# Engineering a nanobody against a DUF6508 protein

The target is a DUF6508 domain-containing protein from *Rhodococcus*.

Target sequence: MVTVRDDAPFQAVLDAMTPRDWEELRKLLQRIDDHGAPFAPRPESSTVSDAADARAYPMGGPIVDEAMTFLYDREFIVPFDWPAWDGKAAVEQGDLEAIGSGTAEDCLRYLTVIGRADRLMTGFIVSAFDRRLVQTALHRLLEIMGGDR

Starting nanobody, numbered sequentially along the chain: QVQLQESGGGLVQPGSSLRLSCAASGFTFSDYIMHWVRQAPGKGPEWVSIILPKRGATNYATSVKGRFSISRDNPSKTLYLQMNSLRPEDSAVYYCARAKDKDQPPYSGNLGSYYRGQGTQVTVSS

Computed backbone of the complex, before any changes:
Amino acid sequence: MVTVRDDAPFQAVLDAMTPRDWEELRKLLQRIDDHGAPFAPRPESSTVSDAADARAYPMGGPIVDEAMTFLYDREFIVPFDWPAWDGKAAVEQGDLEAIGSGTAEDCLRYLTVIGRADRLMTGFIVSAFDRRLVQTALHRLLEIMGGDR
Amino acid sequence: QVQLQESGGGLVQPGSSLRLSCAASGFTFSDYIMHWVRQAPGKGPEWVSIILPKRGATNYATSVKGRFSISRDNPSKTLYLQMNSLRPEDSAVYYCARAKDKDQPPYSGNLGSYYRGQGTQVTVSS
């Protein structure tokens, strides 16, 4: 059995980020914060005529799509054994204090749990934005990596 | 039909350099994280390095950091390991490796299962 160092893939992702990448993330996160909840369409909305099933509402509009595109393009959604990771409980419980105080590598783990869990529970990503789970992990990451105040 | 073929090993003196290659076929190489693993006689396999598929982000085992460099060429489906300042303790059979599950391990698993080739022998003799 071969064991990759637990943090190696996350450290690789962080090492590949340029100052421009961090600035793009900062600007994107500011726009997410300015948008604010709700990111999900309201259930009583008449938008179901847009061919969307009520149970399969579109992911939280353009800002959520843009954010997830950035995360996937920068490889922030990193394969690891997230179902066995004890820290996933913070995502499940919405524990913003735990998420907001983690290491840079743990921030990527939280984001990975969120991205991967959506495969099992449609709409999990939009809920994570509404509950500020994504924003909290990204703010923490920028604090650690960007030299941010 | 996942196939990985390592080459480039040899017998060298300490302080020498070698470049290993791994030819991949039977899968979409550009979608997968790739690894180098080595196994010395009488020892278990040791992870050496990782490279991610999109941006070429890399990381290394502490024992090789600063001396080894992993790279990939997605169009030619080839993985490389540049090994500089070789030491006798680097002597091993080197394998390129791909995890069997691209996106997620099994719920109860880890990196565990992986594809590898037949390996290429590196011997650093003082």

All structures here come from a model, and the effects on binding are computed from them rather than measured.

## CDR2 and the charged contacts

The first design combines N59Y in CDR2 with K102V in CDR3 and is predicted to bind worse than the starting nanobody. Asn59 originally hydrogen-bonds to target Arg5 and Gln11 and rests against target Ala8, while Lys102 only grazes target Pro79. The mutant cannot be placed reliably on the target. Losing the asparagine's polar contacts is a plausible cause, but the two mutations cannot be judged separately.

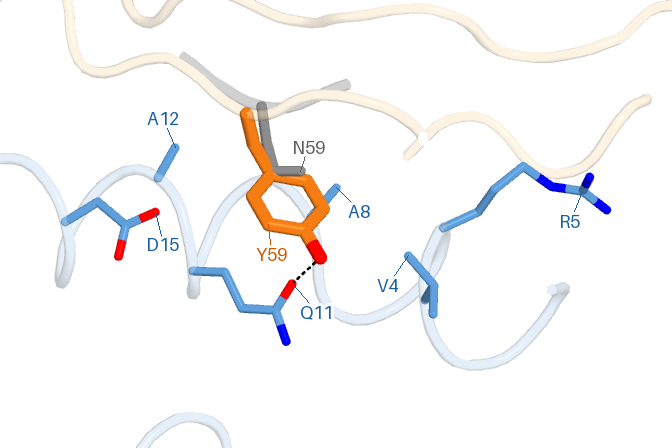
N59Y near target Arg5, Ala8 and Gln11, with the old side chain in gray, the new one in orange and target residues in blue. Only one of the repeated predictions is pictured each time, with dashes for its possible hydrogen bonds; only those that persist from model to model count as bonds in the text.

T58A, in CDR2, is predicted to improve binding greatly. Both threonine and alanine make only marginal contact with target Ala12. Elsewhere, framework Trp47 gains contact with target Val2, and the binder's Asn59 loses its hydrogen bond to target Gln11. These changes do not explain so large a gain. The design becomes the current lead, and Ala58 is carried forward.

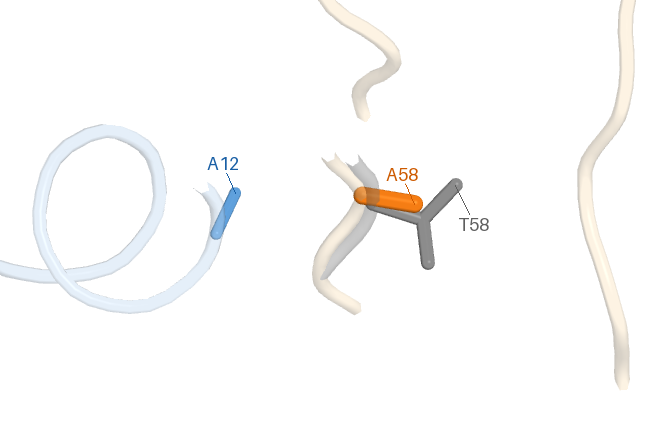
T58A beside target Ala12.

D103L, in CDR3, is computed to be unfavorable relative to the current lead. Asp103 forms a salt bridge with target Arg119, whereas the uncharged leucine only skims target residues Pro79 to Trp82. The binder gains a salt bridge from Lys54 to target Asp73 and a hydrogen bond from Asn59 to target Asp15, but framework Val37, Pro45 and Trp47 all lose their packing against target Val2. The new polar contacts apparently do not make up for these losses, so Asp103 stays.

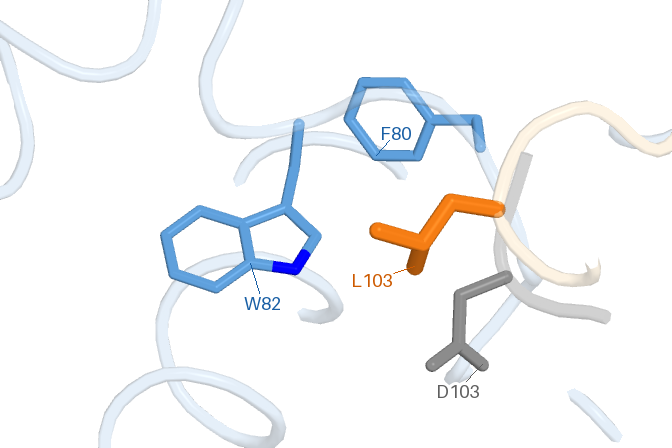
D103L near target Phe80 and Trp82, with the old binder laid onto the new pose.

A design carrying N59L and G109N is far less likely to bind, by the model. In the current lead, Asn59 hydrogen-bonds to target Arg5 and lies against target Ala8 and Ala12, while Gly109 in CDR3 makes a backbone hydrogen bond to target Thr3. No dependable complex emerges for the mutant. Leucine is close to asparagine in size but lacks its hydrogen-bonding amide, and replacing glycine restricts the backbone, so either mutation could be responsible.

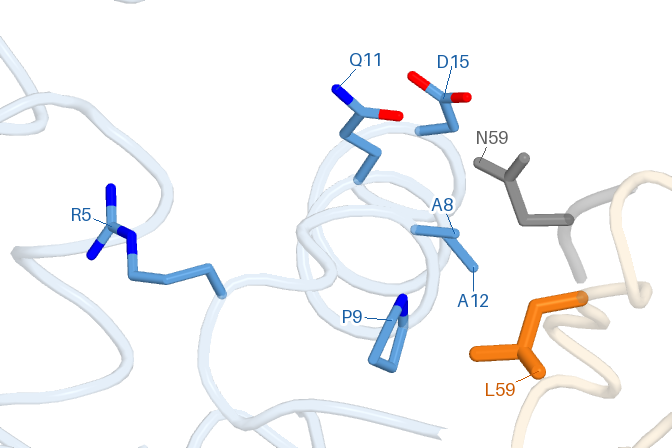
N59L among target Arg5, Ala8 and Ala12.

Together, P53S and R55Y in CDR2 are predicted to impair binding severely. Pro53 hardly reaches target Glu75, but Arg55 forms a salt bridge with target Asp21 and a backbone hydrogen bond to target Glu75. It also lies against target Arg74 despite their like charges. The mutant's position on the target is uncertain. Tyrosine cannot replace the positive charge, and removing the proline may also loosen the loop.

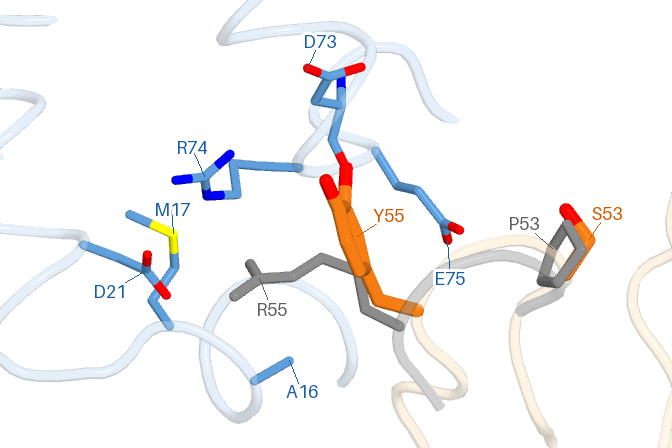
R55Y and P53S near target Asp21, Arg74 and Glu75.

## CDR3 and the target's N-terminus

With L111F in CDR3, the design is predicted to bind about as well as the current lead. Leu111 packs against target Val2 and Val4 and shares a main-chain hydrogen bond with the former; phenylalanine keeps only the packing against Val2. Elsewhere in the binder, Arg55 gains a hydrogen bond to the backbone of target Ala16, Pro106 meets target Pro9, and Tyr107 meets target Val2. Against this, Gly109 loses its bond to target Thr3 and Tyr114 its contact with target Val2. Gains and losses seem to cancel, and Leu111 is retained.

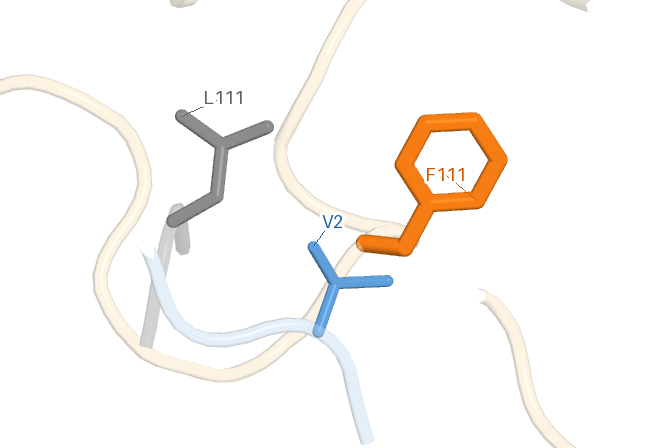
L111F beside target Val2, with the old binder superimposed on the new pose.

Pairing P53G in CDR2 with S108N in CDR3 is computed to be strongly unfavorable. Pro53 and Ser108 only brush target Glu75 and Asp6, respectively, so lost contacts do not explain why the model finds no convincing arrangement. One possibility is that exchanging rigid proline for flexible glycine unsettles the neighboring binder residues Lys54 and Arg55.

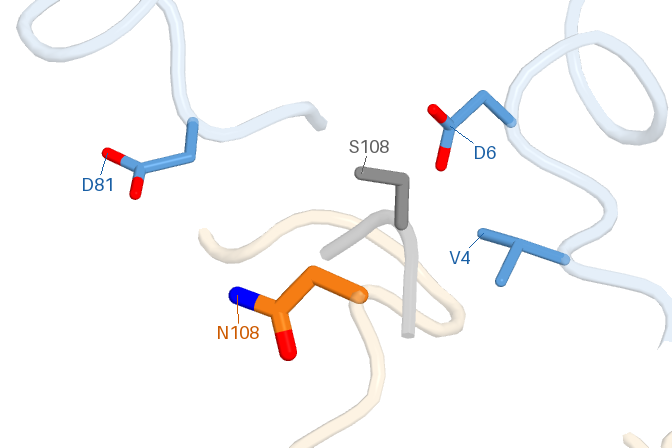
S108N with target Val4, Asp6 and Asp81.

The design with P105F and G109T, both in CDR3, is predicted to bind much worse. Pro105 sits against target Pro79, Phe80 and Asp81, of which the larger phenylalanine retains only Phe80. Thr109 packs against target Val2 but lacks the glycine's backbone bond to target Thr3. Farther away, the binder's Trp47 loses target Val2, and Asn59 loses target Arg5 and Ala8. This suggests that added bulk at one or both sites shifts the binder as a whole.

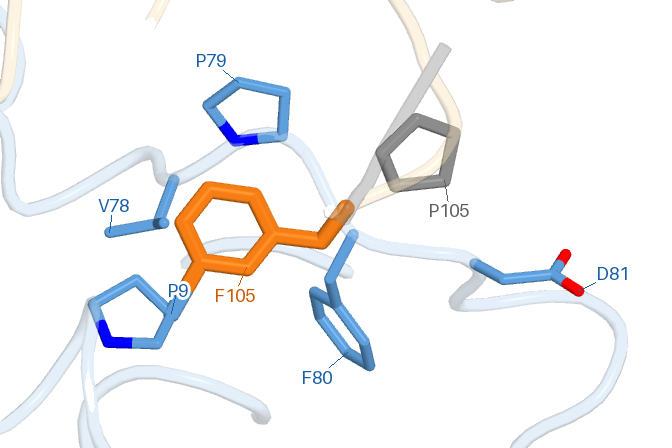
P105F near target Pro79, Phe80 and Asp81.

## CDR2 around target Glu75 and Ala12

L52I with R55N, both in CDR2, makes the nanobody much less likely to bind, by the model. Leu52 normally rests against target Glu75, and Arg55 pairs with target Asp21. The mutant yields no trustworthy pose. Isoleucine branches closer to the backbone than leucine, and asparagine is both shorter than arginine and neutral, so shape, charge or both may matter.

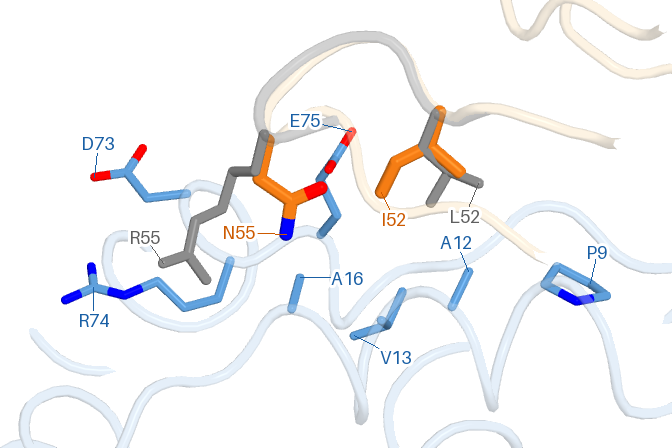
R55N and L52I near target Ala16, Arg74 and Glu75, with the variant laid onto the earlier design's pose.

L52W alone is predicted to impair binding sharply. Leucine's packing against target Glu75 gives way to a complex that cannot be modelled with confidence. This single mutation shows that position 52 is sensitive in its own right, perhaps because the space that holds leucine cannot take a broad indole ring.

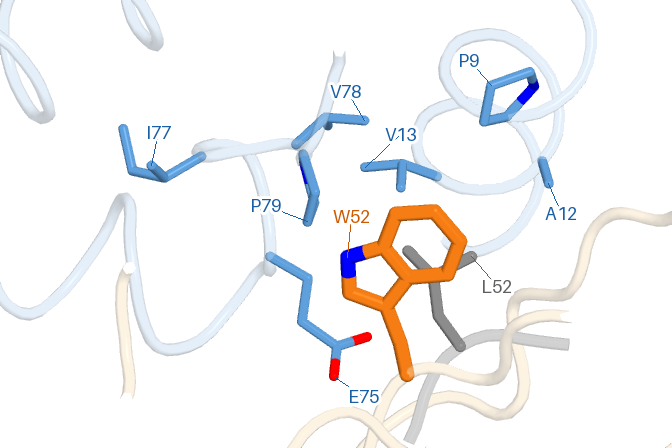
L52W among target Pro9, Val13, Glu75 and Val78.

The CDR2 pair K54N and R55T is computed to be highly unfavorable. Lys54 hydrogen-bonds to the backbone of target Tyr72, and it both packs against target Glu75 and makes a backbone hydrogen bond to it. Arg55 supplies the salt bridge to target Asp21. With short, neutral residues at both sites, the binder has no well-defined placement. Long, positive side chains probably suit this largely acidic patch, although Arg55 has not been changed on its own.

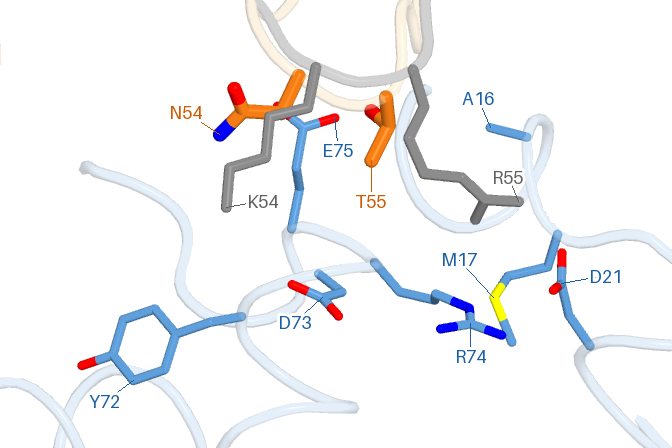
R55T and K54N near target Asp21, Tyr72 and Glu75, with the variant superimposed on the earlier design's pose.

A design joining N59Y to S108K is predicted to bind far worse. Asn59 provides a hydrogen bond to target Arg5 and packing against target Ala8 and Ala12, whereas Ser108 scarcely meets target Asp6. As in the earlier design containing Tyr59, no reliable pose results. The aromatic ring may fit poorly against the target helix, but both designs carry another mutation that could contribute.

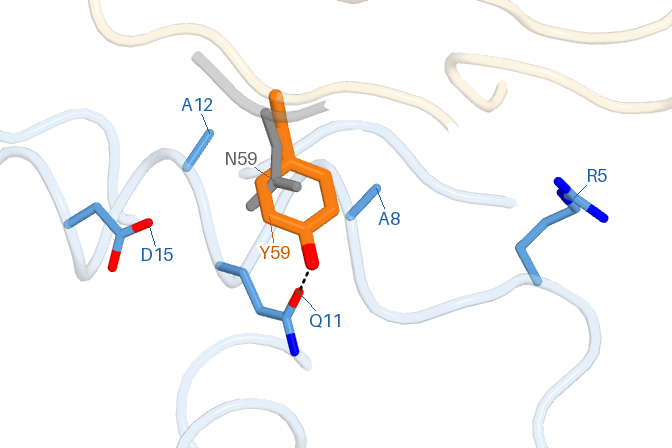
N59Y facing target Arg5, Ala8 and Ala12.

A57L, in CDR2, leaves the design far less likely to bind, by the model. Ala57 lies directly against target Ala12, and the leucine variant cannot be positioned with any certainty. Contact between alanines brings the two backbones close together, so a larger side chain probably has nowhere to go, even though it is more hydrophobic.

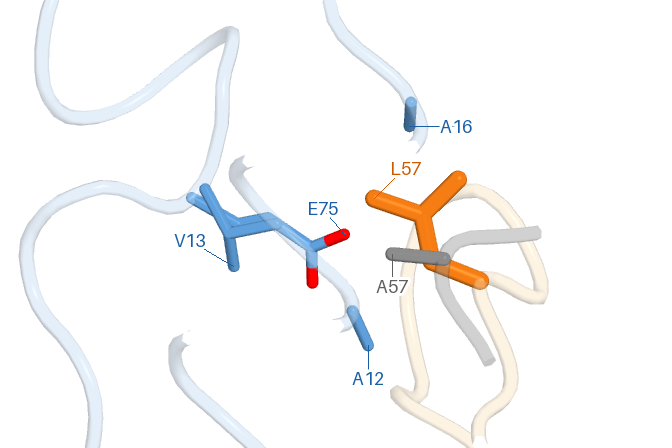
A57L near target Ala12, Val13 and Ala16.

L52R is computed to be very unfavorable. Because Leu52 touches target Glu75, an arginine might seem well placed for a salt bridge, yet the model settles on no clear complex. Taken with the tryptophan result, this suggests that the site needs the compact, nonpolar shape of leucine. A nearby acid does not guarantee room for a basic side chain.

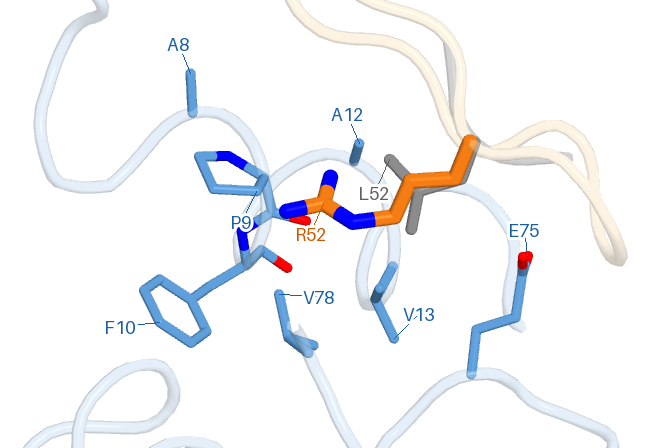
L52R near target Pro9, Val13 and Glu75, with the variant laid onto the earlier design's pose.

N59S is predicted to impair binding greatly. Serine keeps the packing against target Ala8 and Ala12 but loses the hydrogen bond to target Arg5. The binder's Pro106 takes over from Leu111 in contacting target Val4, and its Lys65 no longer sits near the like charge of target Arg5. Even that relief does not compensate. Since the designs with tyrosine and leucine here also fare worse, position 59 appears to need both the reach and the polarity of asparagine.

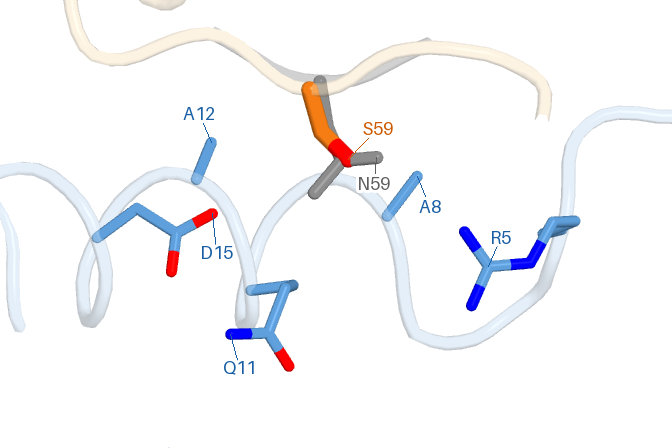
N59S with target Arg5, Ala8 and Ala12.

## CDR3 around target Val2, Val4 and Pro9

The design with P106T and S108L, both in CDR3, is predicted to bind far better. Pro106 makes only glancing contact with target Val4, Pro9, Pro79 and Phe80, whereas Thr106 packs against target Pro9. Ser108 just brushes target Asp6, whereas Leu108 settles against target Val2 and Val4. The binder's Arg55 gains a hydrogen bond to the backbone of target Ala16, and Gly109 trades its bond to target Thr3 for a main-chain bond with target Val2. In exchange, target Val2 loses its packing with binder Trp47 and its main-chain bond with binder Leu111.

Covering nonpolar target side chains is a likely source of the gain, though neither mutation can be credited alone. This design becomes the current lead, carrying both mutations forward with Ala58.

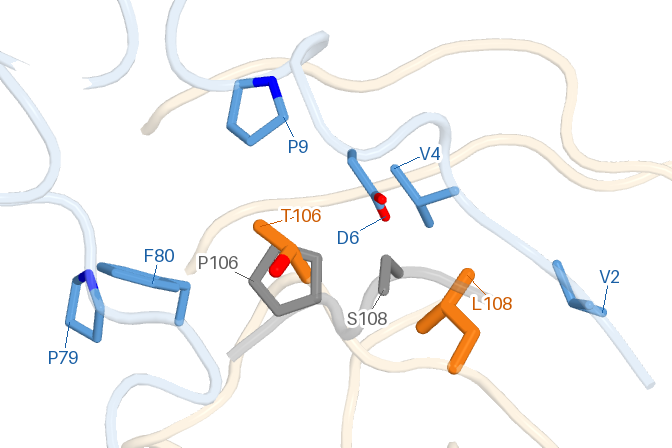
P106T and S108L near target Val2, Val4 and Pro9.

G109S makes the design less likely to bind than the current lead, by the model. The main-chain hydrogen bond between Gly109 and target Val2 disappears, and serine only grazes target Val2 and Thr3. The neighboring binder residue Leu108 also loses its contact with target Val2. Glycine may permit a close approach or a backbone turn that even a small side chain disturbs.

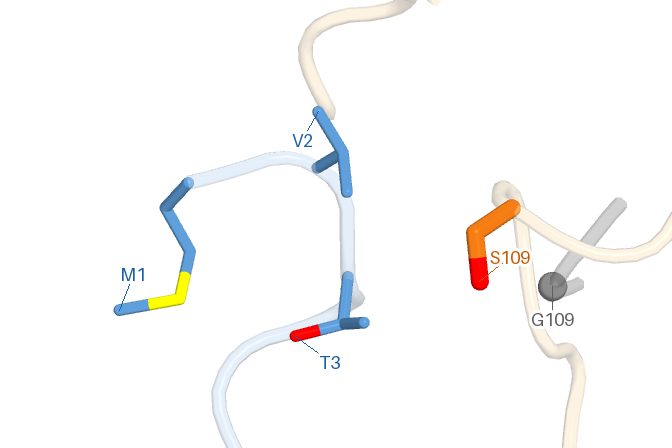
G109S beside target Met1, Val2 and Thr3.

T106I is computed to be unfavorable. Isoleucine packs against target Val4 instead of target Pro9, while the binder's Val37, Pro45 and Leu108 all lose contact with target Val2. Both side chains are beta-branched, but isoleucine is larger and lacks the hydroxyl, and it may nudge the target's N-terminus out of place.

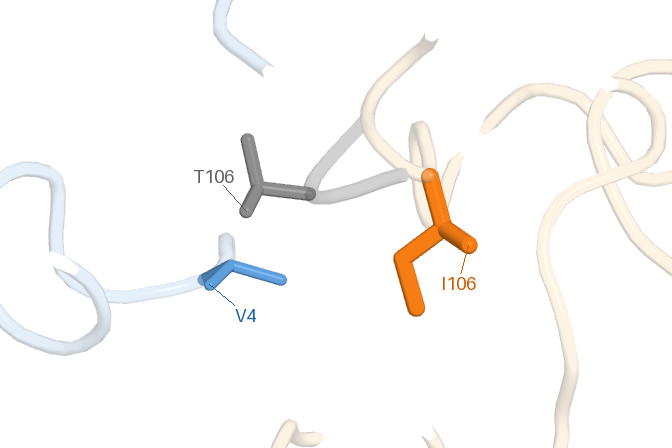
T106I beside target Val4, with the old binder laid onto the new pose.

## The interface as a whole

The best design carries T58A, P106T and S108L. It is predicted to bind far better than the starting nanobody, and its interface is modelled with confidence.

Final sequence: QVQLQESGGGLVQPGSSLRLSCAASGFTFSDYIMHWVRQAPGKGPEWVSIILPKRGAANYATSVKGRFSISRDNPSKTLYLQMNSLRPEDSAVYYCARAKDKDQPTYLGNLGSYYRGQGTQVTVSS

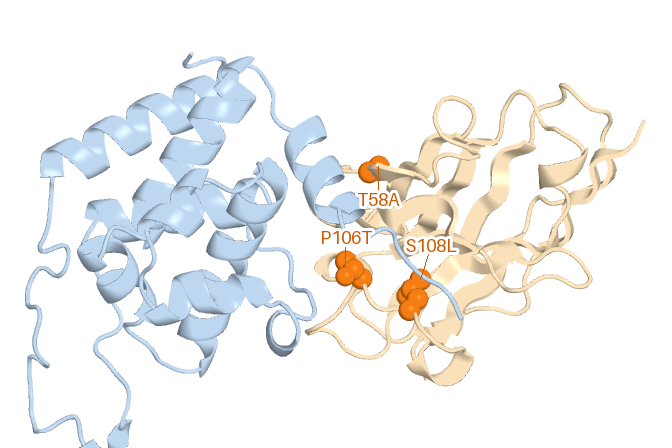
The final complex, with the target in pale blue, the binder in pale orange and the side chains that differ from the start as orange spheres.

The predictions favor a binder that covers the target's N-terminal Val2 and Val4 with largely nonpolar side chains, here framework Val37, Pro45 and Trp47 together with Leu108 and Tyr114 of CDR3. They favor threonine at 106, against target Pro9, in combination with leucine at 108, and glycine at 109 for its main-chain bond to target Val2. Position 111 tolerates either leucine or phenylalanine.

In CDR2, the preferred side chains are leucine at 52 against target Glu75, alanine at 57 and 58 near target Ala12, and asparagine at 59 to bond with target Arg5. In CDR3, aspartate is preferred at 103, where it pairs with target Arg116 and Arg119 in the final design. Keeping the binder's positive Lys54 and Arg55, and its prolines at 53 and 105, also appears favorable, though that evidence comes only from double mutants. The predictions argue against adding bulk at 52, 57 or 109, replacing the amide at 59, or removing the charges that form salt bridges with the target.